# Fitting a helical minibinder to a Streptomyces I36 protein

How does a small protein cover a patch of greasy side chains when polar groups lie right beside them? Burying hydrocarbon is favorable, but taking water away from a hydroxyl, an amide or a carboxylate has a cost. Our target, a peptidase inhibitor family I36 protein from Streptomyces, poses this problem across a surface of strands and loops.

The target sequence is: MTGKFLHSACAATVLTAGLLAGSASSASADSRYGCEWPRVCFYLTQADRNANRPTAAYQDAGYNQTLGPNSRGADSVYNSRNDDIALVRVGTSSVAVCISPNQSQGFDATITITAVRIQYEPSTCPSQLMTWPS

We start from this 93-residue minibinder: QSVEEKRAELRKKFSKLLKEDYGLGDEEVKATVKVLLEGLRGPISKLTVSELFFLVQVFINGGIEEAIAKGKEFTLLSIAKEFKAFADKRFNQ

Predicted complex (target, then binder):
């Protein structure tokens, strides 16, 4: 059953544009950067994120999803979920960057992200880095 | 690029970062870089220098933000030691 948790007039919208890494400050758990719950949204460029225009989004949990042409190598990712983490694979490595609920992560132009896995547990990232599940 | 070449390049990049962006003195730079490279010993054969440098920066930034949020004292060396402990558990089998 889908419900919308849109908070269209959040009193304080906090944008985080971390250079390489960093947790985003969150103003509203349910919608920021044009990303509606329960999506994990990808932005190919900073201009896309500044325009609140996700270039791809994913919401299925529990398995690895290969990124497509509108998400592979994205400059940033936002996790609109409230109690689920998103693992984002770096290159073809065994390393993932973990994005906690209501946080975003930027990626240097030299980094190609290649896959996403949304997980129900744990509800927050135990570390900024995790092993990419194969 | 060989592991030895990657290590040399990473040593330069981490040294520059720690000295120029964080203002560490030469001895703390040397100690911190040594620990970071020890933490990367497993992943270094599989990842590019850019990927390795980025991942360490993600960890450092997250560690600093957590320490500030919790009012905990920290040094870059202490965060590097946490990275090594994390990597030893997860990546350096």

Every structure and every effect on binding described here is predicted by computation, not measured.

In the starting model, binder Leu47, in a loop, rests on target Ser93. Along the binder's third helix, Glu51 meets target Val90 and Ile111, Phe54 meets target Phe107 and Ile111, Leu55 covers target Val95 and Leu129, and Val58 also touches target Leu129. From the fourth helix, Phe86 reaches target Ser127 and Leu129, and Phe91 reaches target Val95 and Met130.

Each variant is made from the best design so far, the incumbent, and compared with it. Substitutions are always in the binder, and target residues are labelled as such.

## The faces of helices 3 and 4

We begin with Glu51Phe and Phe86Met, a pair predicted to be harmful. In the incumbent, Glu51 lies against target Val90 and Ile111, and Phe86 against target Ser127 and Leu129. A ring might seem a natural partner for valine and isoleucine, but the variant has no reliably modelled binding mode, and we cannot tell which substitution is responsible.

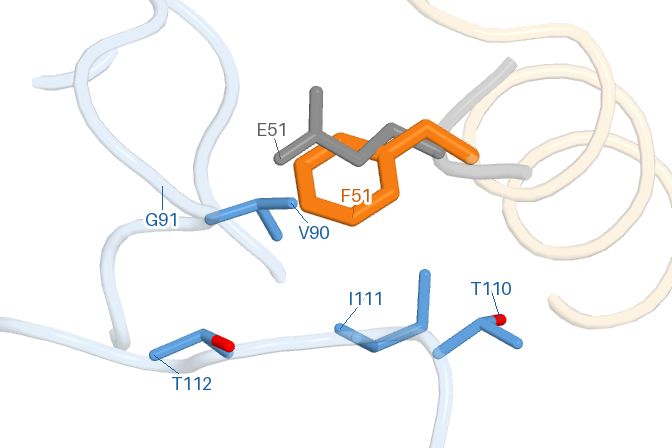
Glu51Phe is shown near target Val90 and Ile111, with the old side chain gray, the new one orange and target residues blue. These views use one predicted model apiece and draw its polar contacts as dashes; a bond that most other predictions lack is treated as absent in the text.

Phe54Met with Glu65Tyr is far inferior by the score. Phe54 sits against target Phe107 and Ile111, whereas Glu65, further along helix 3, only grazes target Gly22. The variant cannot be placed with confidence. Exchanging a rigid ring for a flexible chain plausibly costs aromatic packing, although the tyrosine may contribute too.

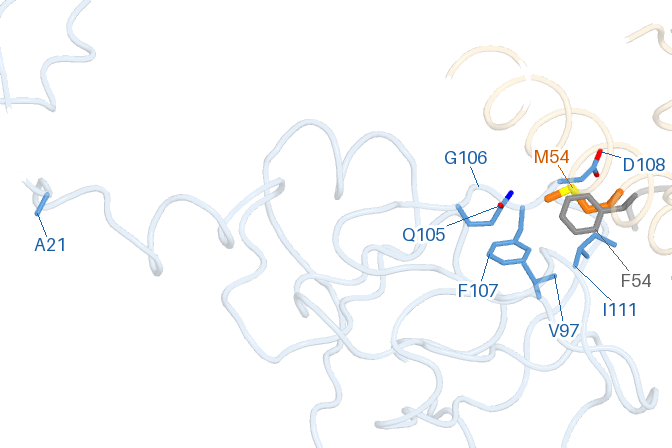
Phe54Met is shown with target Phe107, Asp108 and Ile111 among its neighbors.

Combining Phe59Val and Phe86Asp is predicted to be strongly deleterious. Both original rings face target Ser127 and Leu129, Phe59 glancingly from helix 3 and Phe86 closely. No dependable complex emerges. A carboxylate beside a leucine would probably lose water without gaining a partner, but that effect is not separated from the shrinkage at position 59.

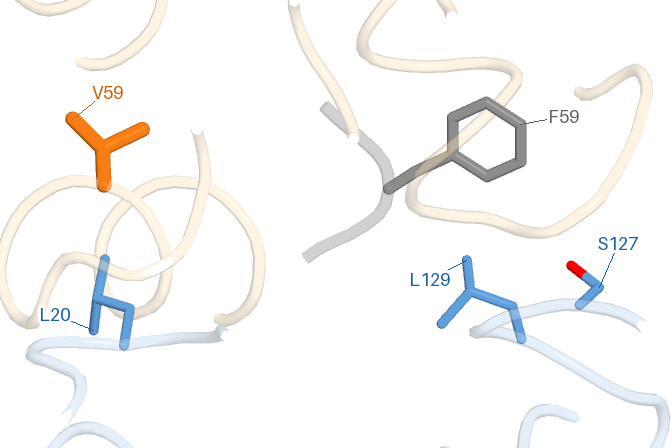
Phe59Val, with the variant laid onto the earlier design's pose, appears near target Leu20, Ser127 and Leu129.

On its own, Glu65Gln is predicted to be neutral. The glutamate's faint touch on target Gly22 gives way to no persistent contact, and the binder shifts. The charge at this peripheral position seems to matter little. The starting design remains the incumbent.

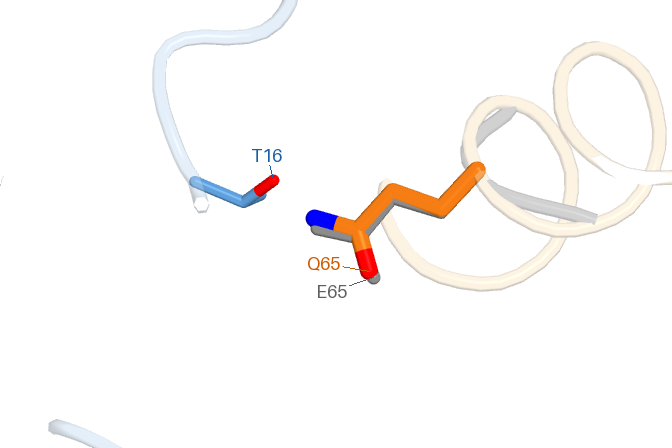
Glu65Gln is drawn with target Thr16, the old binder laid onto the new pose.

The variant carrying Leu55Pro and Phe86Val is predicted to be very harmful. Leu55 normally spans target Val95 and Leu129, and Phe86 shares that leucine; after the change, the binder's placement is uncertain. Proline lacks the backbone hydrogen that a helix uses for hydrogen bonding, so it may distort helix 3, while valine shortens the reach of position 86. Either could account for the loss.

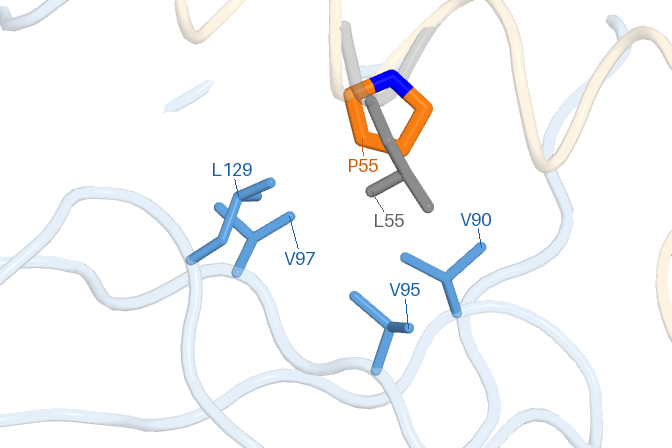
Leu55Pro is seen beside target Val90, Val95, Val97 and Leu129, with the variant laid onto the earlier design's pose.

Leu47Met with Leu55Ile is far superior by the score. Met47 keeps the loop's contact with target Ser93 and extends to target Val95, while Ile55 retains target Val95 and Leu129. The binder resettles, bringing Val58 against target Gln128 and taking Phe86 off target Ser127. Methionine's length and isoleucine's different branching may together fit the valine more snugly, though neither earns the credit alone. Both substitutions pass into the new incumbent.

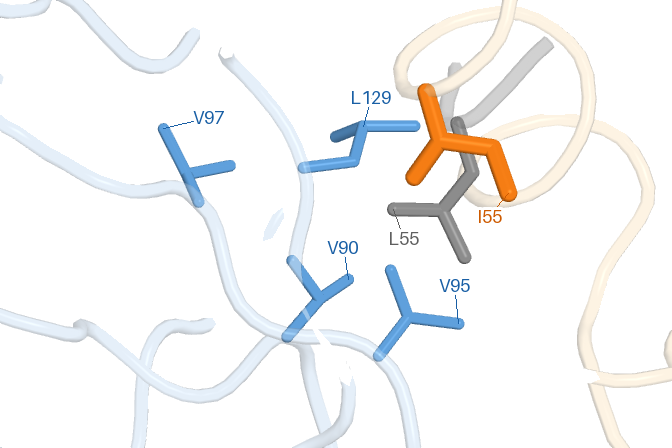
Leu55Ile is shown among target Val90, Val95, Val97 and Leu129.

## The hydrophobic patch and its polar borders

Gly62Ala together with Phe83Tyr is predicted to be deleterious. On helix 3, Ala62 presses on target Gln128, which glycine only brushed; on helix 4, Tyr83 stays as marginal to target Leu129 as phenylalanine was. Phe86 regains target Ser127, but Val58 loses target Gln128. The added methyl or the added hydroxyl may be poorly accommodated, and the contacts do not say which.

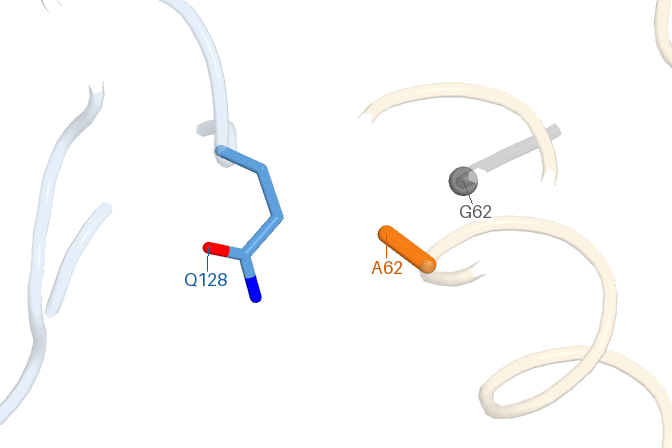
Gly62Ala is shown beside target Gln128.

With Glu51Arg and Phe91His, the design is far inferior by the score. Glu51 had been lying on target Val90 and Ile111, and Phe91 on target Val95, and now no trustworthy arrangement is found. One substitution reverses a charge and the other makes a ring more polar. Both face nonpolar surface, so either might disturb the packing.

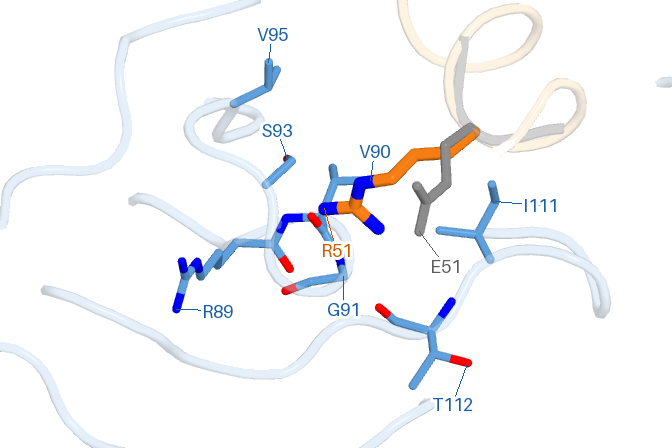
Glu51Arg appears near target Arg89, Val90 and Ile111, with the variant laid onto the earlier design's pose.

Ser50Asp alone is predicted to be harmless, with no real gain. On helix 3, serine skims target Thr110 and Ile111, while aspartate settles against that threonine. Phe54 also picks up target Asp108, and Phe86 target Ser127. Extra contacts evidently need not make a better design, and the incumbent stays.

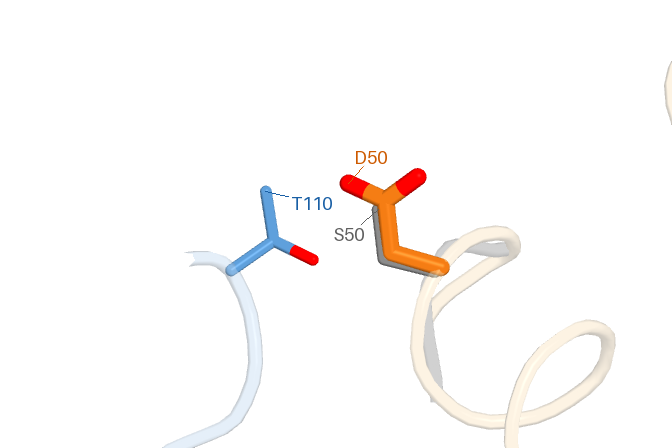
Ser50Asp is drawn next to target Thr110.

The single substitution Gly62Leu is predicted to be severely harmful. Glycine sits just within reach of target Gln128, and with leucine there the model finds no convincing complex. Here we can assign the effect to one position. The likely inference is that the helix passes close to the target and has little room for a branched side chain.

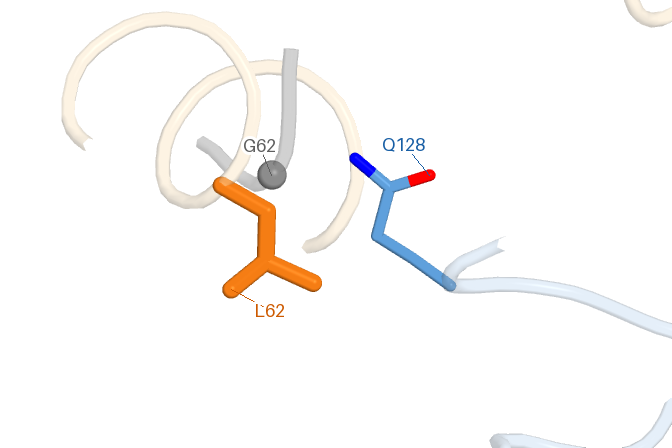
Gly62Leu is drawn with target Gln128.

Phe59Leu plus Phe86Ala proves far inferior by the score. In the incumbent, both rings bear on target Leu129. Leu59 keeps that contact, but Ala86 has no stable partner. The binder moves, and although Phe91 gains target Met130, Val58 loses both target Gln128 and Leu129. Trimming the two side chains together probably leaves that leucine poorly enclosed.

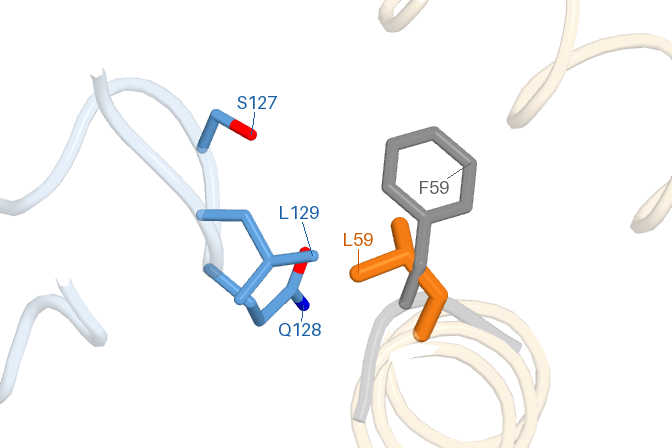
Phe59Leu is shown facing target Ser127, Gln128 and Leu129.

Pairing Ser50Leu with Gly62Arg is predicted to be highly deleterious. Leu50 makes firmer contact with target Thr110 than serine did. Arg62 lies along target Gln128 and forms hydrogen bonds to target Gln105 and the backbone of target Cys98. Meanwhile Phe86 gains target Ser127, and Val58 leaves target Gln128. Those hydrogen bonds look attractive, but they may not repay the cost of confining an arginine, and the leucine could carry its own penalty.

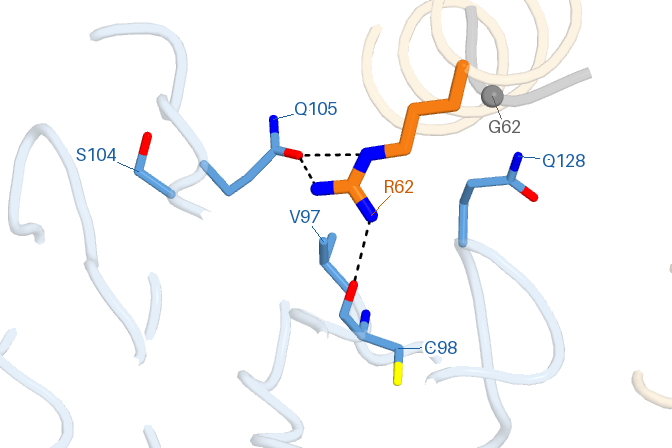
Gly62Arg is shown with target Cys98, Gln105 and Gln128.

Ser50Asp with Gly62Lys is inferior by the score. Two light touches become closer contacts, Asp50 with target Thr110 and Lys62 with target Gln128, as the binder shifts and Phe54 reaches target Asp108. Because Ser50Asp alone is neutral in this incumbent, suspicion falls on the lysine. That fits a preference for glycine at position 62, though the penalties do not simply follow side-chain size.

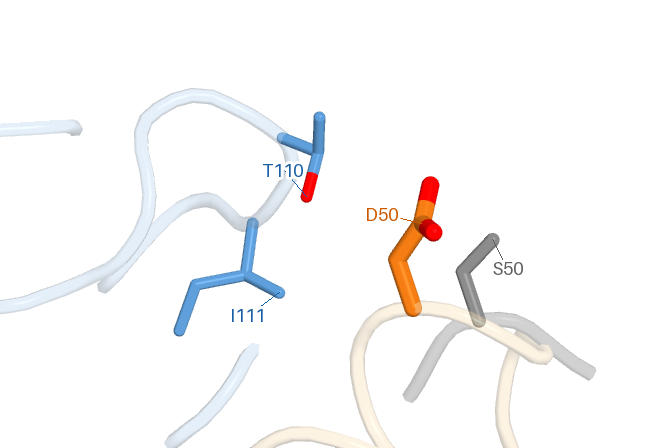
Ser50Asp appears beside target Thr110 and Ile111.

## Helix 4 and the target's C-terminal stretch

Phe86Leu, by itself, is predicted to be beneficial. Where the ring contacted target Leu129, leucine contacts both target Ser127 and Leu129. Nearby, Phe83 closes onto target Leu129 and Arg90 onto target Met130; on helix 3, Phe54 gains target Asp108 and Val58 gives up target Gln128. A somewhat smaller hydrophobic side chain may let helix 4 seat better. Methionine, aspartate, valine and alanine at this position each came with a second substitution, so they offer no clean comparison. Leu86 joins the incumbent.

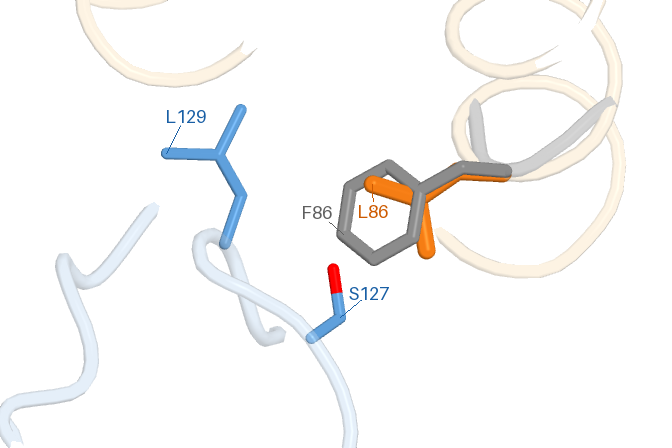
Phe86Leu is shown against target Ser127 and Leu129, the old binder laid onto the new pose.

Making Ser50Thr and Arg90Lys together is predicted to be harmful. Thr50 rests more fully on target Thr110 than serine does. Arg90 had lain against target Met130 and made a backbone hydrogen bond with target Thr131, whereas Lys90 scarcely reaches that threonine, and the binder shifts. Since the positive charge is preserved, arginine's shape and reach may be what is missed, although Thr50 is not cleared.

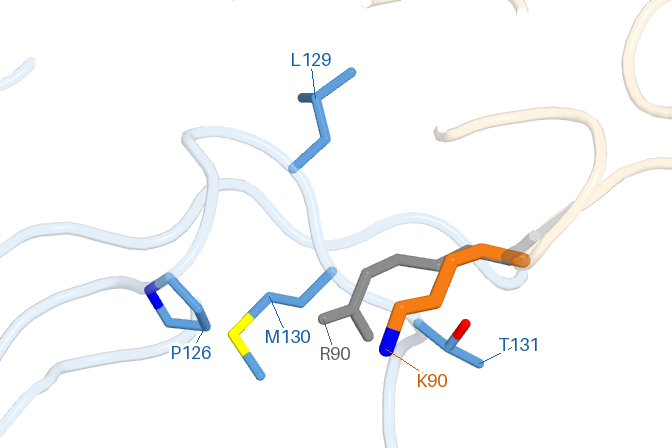
Arg90Lys is drawn near target Pro126, Leu129, Met130 and Thr131.

## Helix 3 and the target loop around Thr110

The combination of Ser50Asp and Gln57Lys is predicted to be helpful. Asp50 again settles on target Thr110. Gln57, on helix 3, hardly touched target Asp108, but Lys57 forms a salt bridge with it. This charge pair is the likelier source of the gain, given that Ser50Asp was neutral in an earlier incumbent, but the lysine is not tested alone. Both substitutions are carried forward.

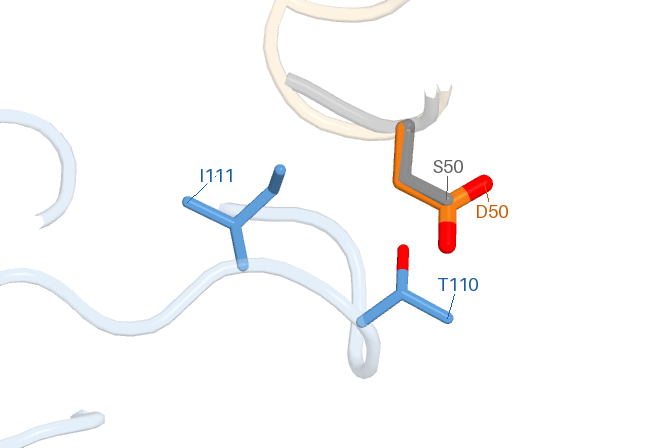
Ser50Asp is seen alongside target Thr110 and Ile111.

Asp50Pro is predicted to be neutral. Proline lies against target Thr110 just as aspartate does, which suggests that the contact needs no negative charge. Position 50 is near the start of helix 3, where proline is generally easier to accommodate than in mid-helix. The incumbent keeps Asp50.

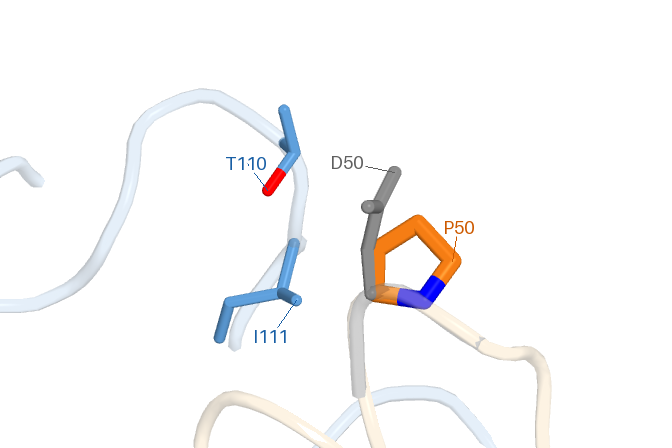
Asp50Pro is shown next to target Thr110 and Ile111.

## The whole interface

The best design overall carries Leu47Met, Ser50Asp, Leu55Ile, Gln57Lys and Phe86Leu. It is far superior to the start by the score, and its interface is modelled with confidence.

Its sequence is: QSVEEKRAELRKKFSKLLKEDYGLGDEEVKATVKVLLEGLRGPISKMTVDELFFIVKVFINGGIEEAIAKGKEFTLLSIAKEFKALADKRFNQ

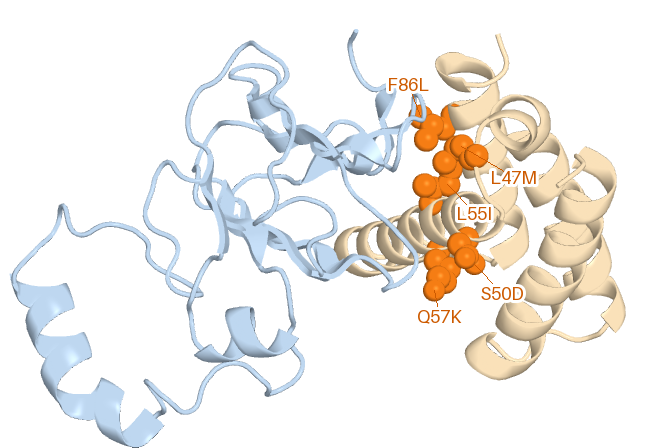
The final complex shows the target in pale blue and the binder in pale orange, with side chains that differ from the start as orange spheres.

What, then, does this target want? The predictions favor a fitted hydrophobic enclosure around target Leu129, built from binder Ile55, Val58, Phe59, Phe83, Leu86 and Phe91, with leucine preferred over phenylalanine at 86. They favor covering target Val95 with binder Met47, Ile55 and Phe91, and keeping binder Phe54 and Glu51 over target Phe107, Ile111 and Val90.

At the borders, they favor lysine at binder position 57 opposite target Asp108, arginine at 90 beside target Met130 and Thr131, and glycine at 62, which makes a backbone hydrogen bond with target Gln128 in the final model. Binder position 50 accepts serine, aspartate or proline, and 65 accepts glutamate or glutamine.

The clearest thing to avoid is an added side chain at binder position 62, even one that offers new hydrogen bonds. With less certainty, because the evidence comes from paired substitutions, the predictions also disfavor proline at 55, replacing the phenylalanines at 54, 59 and 91, and a small or charged residue at 86.